Mutations in a minibinder designed against IMP dehydrogenase

The target was IMP dehydrogenase from an Acidobacteriota bacterium, possibly a single domain of it.

Target sequence: MRTVGDLVKGRAFYSATSDQSVYDTARYMAEKDIGAVPVLEDNRLVGIFSERDIIKRVLVGDKEVRTTLIKDVMTTGVVVAQSTEEIEQVLEKMQKNRCRHMPVVSGDRVVGFLSLRDLLFAGLEERDAQVQQLNTYVYYSPGTGEH

Starting binder sequence: MEFSEEDVERLFWYLDDEKIRDLVRALERRSGGNSELLDEYKDEFPDLSDFADELVERIEEALEGSPDPEAIFILLRVIFNQARNVRRFRRRRR

Structure prediction before any mutation:
Amino acid sequence: MRTVGDLVKGRAFYSATSDQSVYDTARYMAEKDIGAVPVLEDNRLVGIFSERDIIKRVLVGDKEVRTTLIKDVMTTGVVVAQSTEEIEQVLEKMQKNRCRHMPVVSGDRVVGFLSLRDLLFAGLEERDAQVQQLNTYVYYSPGTGEH
Amino acid sequence: MEFSEEDVERLFWYLDDEKIRDLVRALERRSGGNSELLDEYKDEFPDLSDFADELVERIEEALEGSPDPEAIFILLRVIFNQARNVRRFRRRRR
């Protein structure tokens, strides 16, 4: 099975820094059509800022949107995926931890950022390819003819 | 700066009830409103699609009453964009 490290290899990901305002970060997220960003300091993961944080910590917390910094409202203690983990293992981890986004790490470095949607699409693509491969074998097996 | 009934209906598919209540309460507080009615929305609006019209009105009131509606709108846009994306994902799976 494909690892999440393989899935993110060569893919850029969007991120924020902890000193960005909520307003600027939300504008960026809206422009890029994303629901979460990893928060980095000197390329080190320090948290995630997501639409859940927008509701729970900015809106419910009645924070000033233009002046509040991401570090004050982001989620810390973030569950991560190791780059060597398989797609299904990370799907199960997301389900267990009730999260929709997960940073992918190799050692201390963030190498990617995946959504639940990314993993579901990647998982379906592998199964579709496996089904097509099996269908080709069945239809073109030398001993069976056109079936 | 506006959100349609359809946009709001997608939120019910994307967010759980607790998050919807939190969002509504926060919007009403920022507009100076009272969220008491919306605390009991399931009792008064058992069909959540019927509640969508009420929620659109409350969002519009919160934006109009806010000293900084653009900032609030940007936050809502992030949330609504994700609800819309989840719905498109589900349709392709069918």

All structures and effects reported here were predicted by a model and remain untested by experiment.

The first mutant carried A71->W in binder helix 4, where the alanine had packed against target Y23, V65 and R66. The mutation was predicted to destabilize the complex severely. The model could not place the binder reliably, probably because the indole ring was too large for this space.

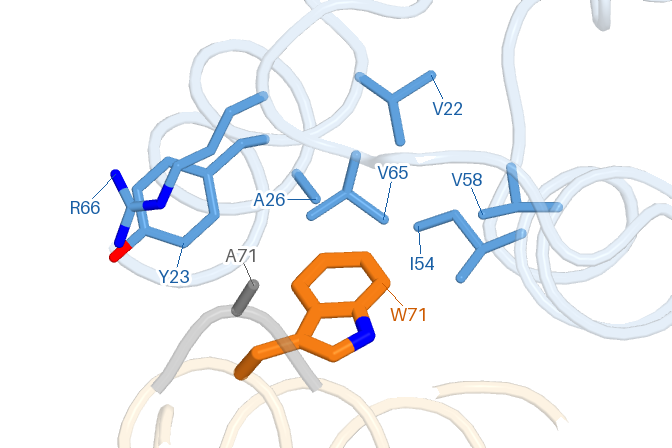
A71->W near target Y23, V65 and R66, with the old side chain gray, the new one orange and target residues blue. The close-ups each come from a single predicted structure, whose polar contacts are dashed; the description keeps to bonds found in a majority of the models.

Binder Q82, also in helix 4, hydrogen-bonded to the backbone of target D33 and lay against I34 and G35. With Q82->F, predicted affinity decreased sharply and no dependable arrangement emerged. Phenylalanine cannot make that hydrogen bond and may have crowded the target loop.

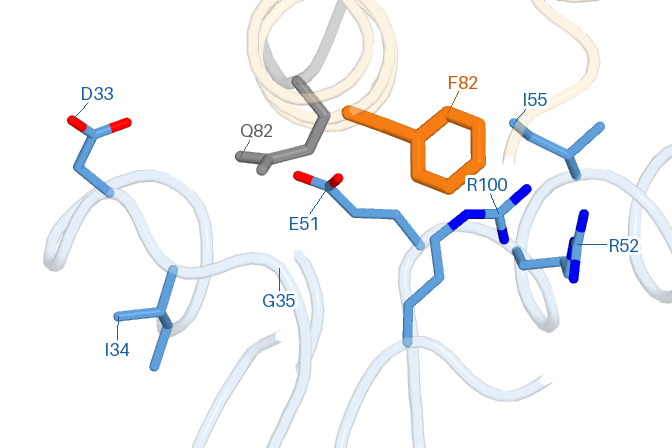
Q82->F with target D33, I34 and G35.

L75->E replaced a helix 4 leucine that contacted target I54, L59 and V65. Predicted affinity fell steeply, and the binder's position became uncertain. Burying a carboxylate among these hydrophobic side chains would likely be costly.

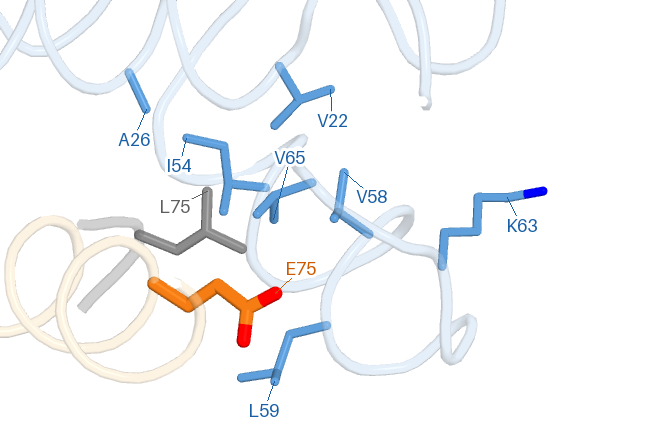
L75->E with target I54, L59 and V65.

The neighboring binder residue, I74, rested on Y23, A26 and R27 of a target helix. I74->Y was predicted to destabilize the complex greatly. No trustworthy pose was found, suggesting that the ring did not fit between the helices.

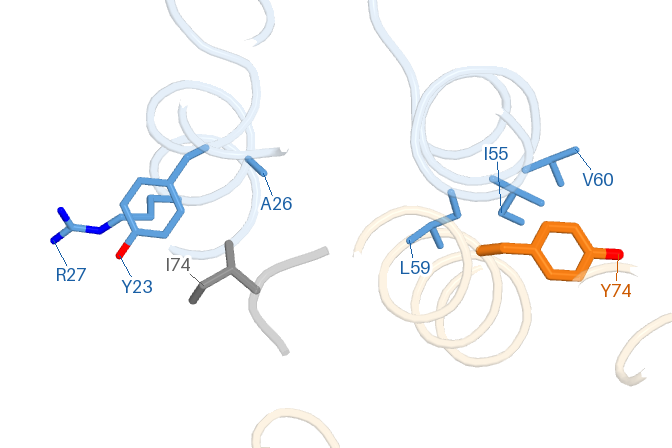
I74->Y, overlaid on the earlier pose, with target Y23, A26 and R27.

I79->F altered the helix 4 residue that packed against target I55. A large decrease in predicted affinity followed, with no well-defined binding mode. Hydrophobic character was retained, so size or shape was the likelier problem.

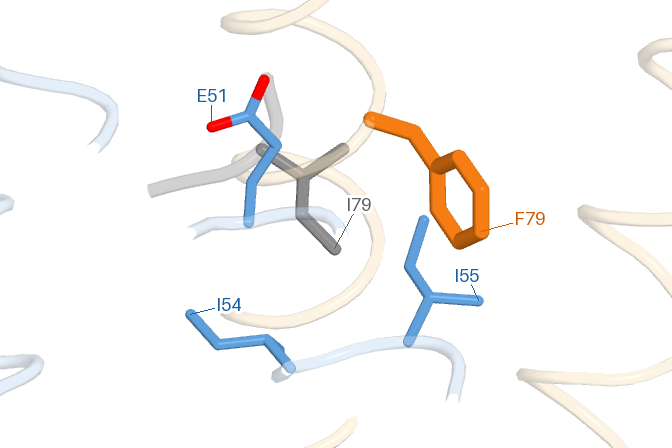
I79->F, overlaid on the earlier pose, with target E51, I54 and I55.

Farther along helix 4, N85->K replaced an asparagine that hydrogen-bonded to target D33. Predicted affinity increased, and this mutant became the running best. The lysine formed a salt bridge with D33, hydrogen-bonded to its backbone and lay against target R117. Pairing with the aspartate apparently outweighed repulsion from the arginine.

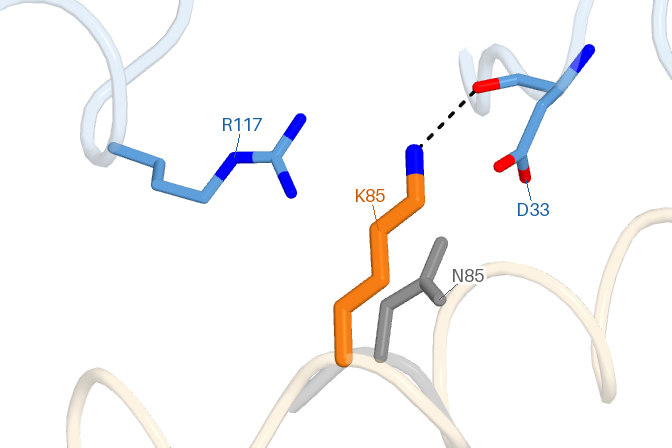
N85->K with target D33 and R117.

In the running best, binder A71 touched target V65. A71->M was predicted to destabilize the complex strongly, and the model gave no reliable pose. As with tryptophan, the likely cause was lack of room, even for a flexible side chain.

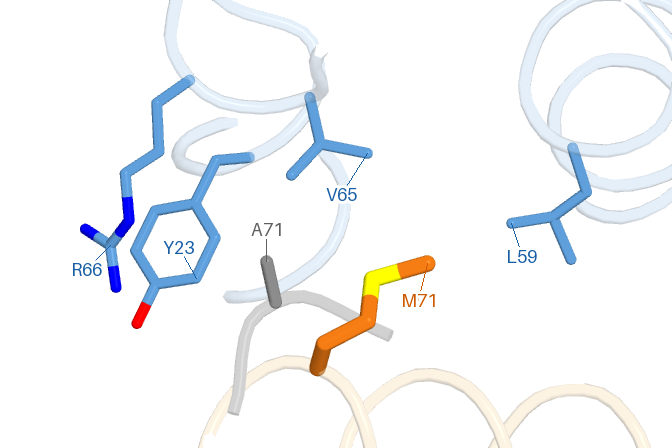
A71->M with target Y23, L59, V65 and R66.

R77->D reversed the charge of a helix 4 residue that lay against target A30. Predicted affinity dropped markedly, and the binder could not be placed with certainty. The loss of that modest contact did not readily explain this, although aspartate is short and tends to weaken helices.

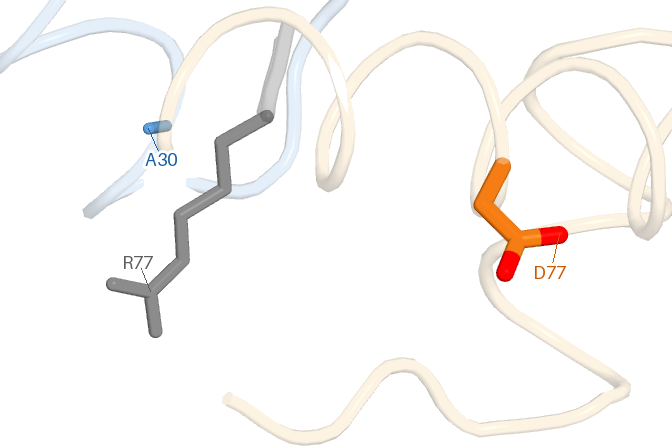
R77->D, overlaid on the earlier pose, with target A30.

K19->L changed a lysine in binder helix 2 that touched target I55 and R52, close to the arginine's positive charge. The mutation was predicted to stabilize the complex and was carried forward with N85->K as the running best. The pose shifted, the leucine packed against target R52, I55 and K56, and binder D16 gained a salt bridge to R52. Leucine probably relieved repulsion while covering the nonpolar stems of the basic residues.

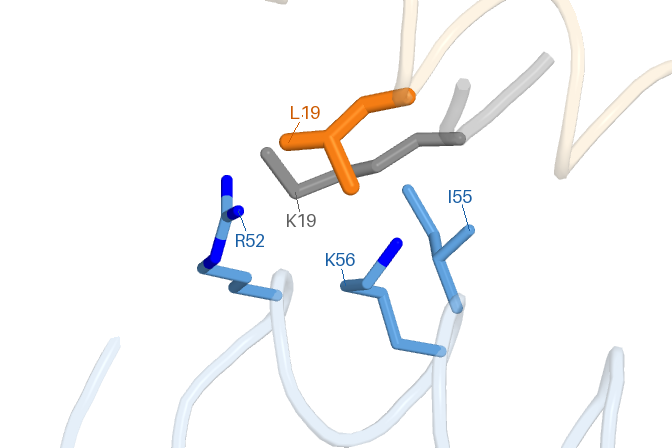
K19->L with target R52, I55 and K56.

Y14, in binder helix 1, hydrogen-bonded to target E51, packed against E51 and R100, and made a backbone hydrogen bond to R100. For Y14->K, predicted affinity decreased substantially. The lysine only grazed target R98, and the binder moved, losing the L15 contact with target I55 and the salt bridges from D16 to target R52 and from E18 to target K56. New contacts from binder M1, F3 and V8 to target E88, L91 and L120, respectively, did not compensate. The tyrosine appeared to anchor this region.

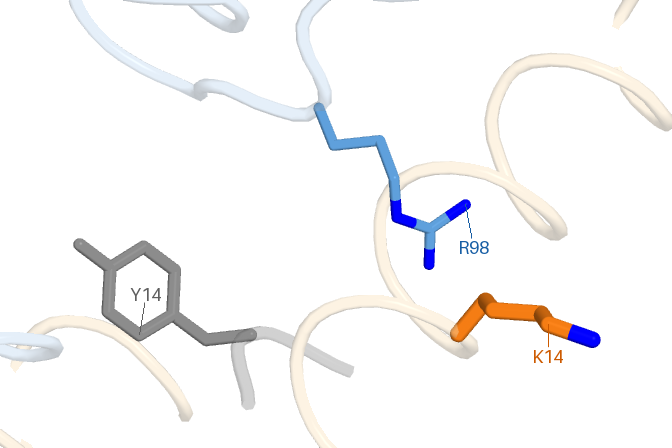
Y14->K with target R98, the old binder overlaid on the new pose.

E2->S affected a residue near the binder's N-terminus that had no persistent contact with the target. Predicted affinity was essentially unchanged, and the running best was retained. The serine also made no lasting contact, which likely accounted for the neutral result.

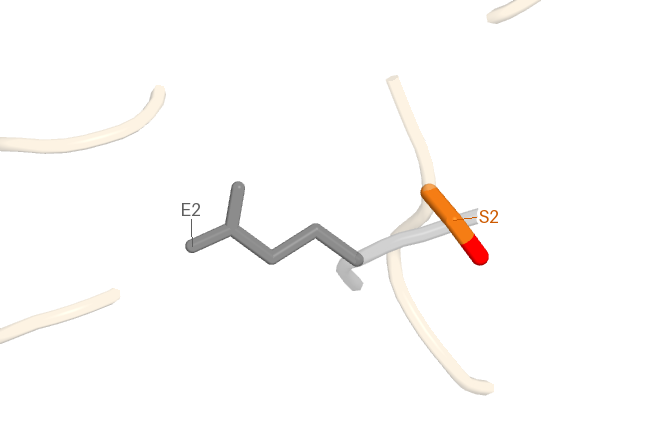
E2->S, with no target residue near enough to be drawn.

D16->Q neutralized the binder loop residue that paired with target R52. A strong destabilization of the complex was predicted. The glutamine merely brushed target R100, and in the altered pose binder Y14 lost its packing against R100, although binder L23 reached target I55. The salt bridge had probably helped hold the loop and nearby tyrosine in place.

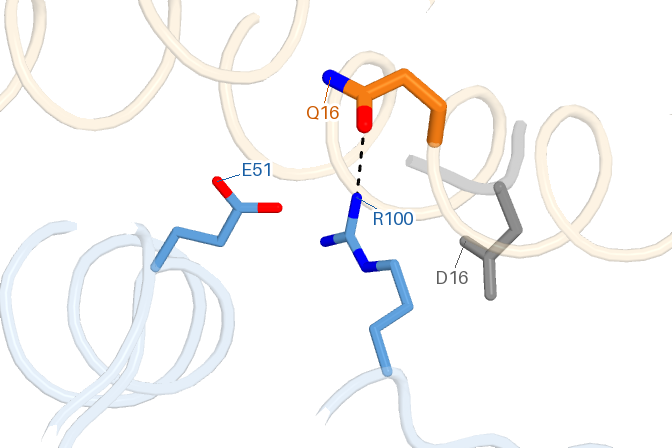
D16->Q with target E51 and R100, the old binder overlaid on the new pose.

Binder N81, in helix 4, hydrogen-bonded to the backbone of target A30. N81->Q lengthened this side chain, and predicted affinity decreased considerably. The hydrogen bond survived, while the pose shifted and binder F89 met target L120 and F121. These contacts did not explain the decrease, though the longer side chain may have displaced the helix.

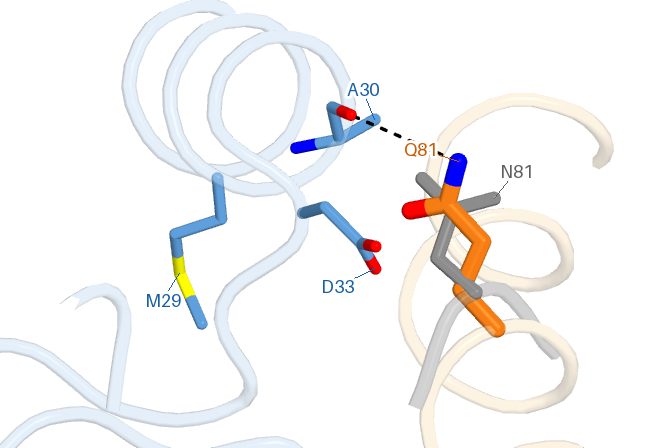
N81->Q with target M29, A30 and D33.

I79->Y placed a tyrosine where the binder's isoleucine touched target I55. This mutation was predicted to destabilize the complex severely, leaving the pose unresolved. Together with the phenylalanine mutant, it suggested that aromatic rings fit poorly here, with or without a hydroxyl.

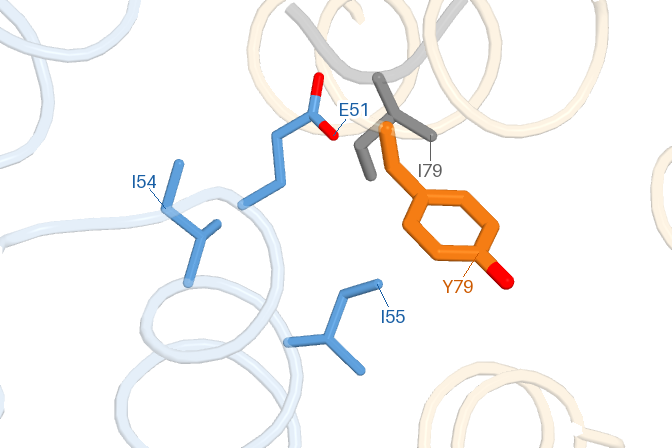
I79->Y, overlaid on the earlier pose, with target E51, I54 and I55.

I74->V shortened the binder side chain lying against target Y23, A26 and R27. Predicted affinity stayed about the same, and the mutation was not kept. Valine preserved these contacts, so the site seemed to accept a smaller branched residue far more readily than tyrosine.

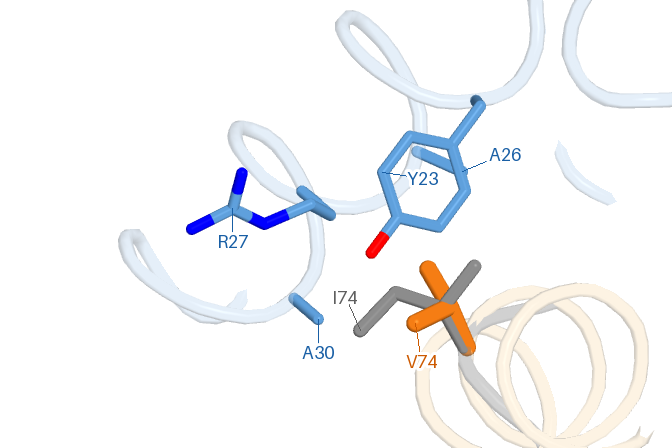
I74->V with target Y23, A26, R27 and A30.

The best design overall combined K19->L and N85->K. It had a confidently modelled interface and much higher predicted affinity than the starting binder.

Final binder sequence: MEFSEEDVERLFWYLDDELIRDLVRALERRSGGNSELLDEYKDEFPDLSDFADELVERIEEALEGSPDPEAIFILLRVIFNQARKVRRFRRRRR

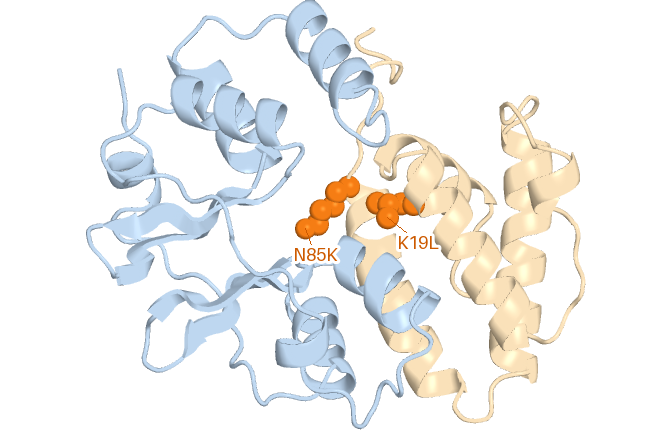
The final complex, with the target pale blue, the binder pale orange and side chains that differ from the start as orange spheres.

For this target, the predictions favored compact, nonpolar side chains along binder helix 4, facing the surface around target Y23, A26, I54, I55, L59 and V65. These were alanine at 71, isoleucine or valine at 74, leucine at 75 and isoleucine at 79. Binder V78 also packed there but was never varied. Beside this core, the model preferred arginine to aspartate at 77. Near the target's A30 and D33, it favored asparagine at 81 and glutamine at 82 for backbone hydrogen bonds, and lysine at 85 for a salt bridge.

Elsewhere on the binder, the predictions favored tyrosine at 14 against target E51 and R100, aspartate at 16 opposite target R52, and leucine at 19 against target R52, I55 and K56. They argued against bulky residues at 71, aromatic rings at 74, 79 or 82, a negative charge at 75, lysine at 14 or 19, and glutamine at 16 or 81.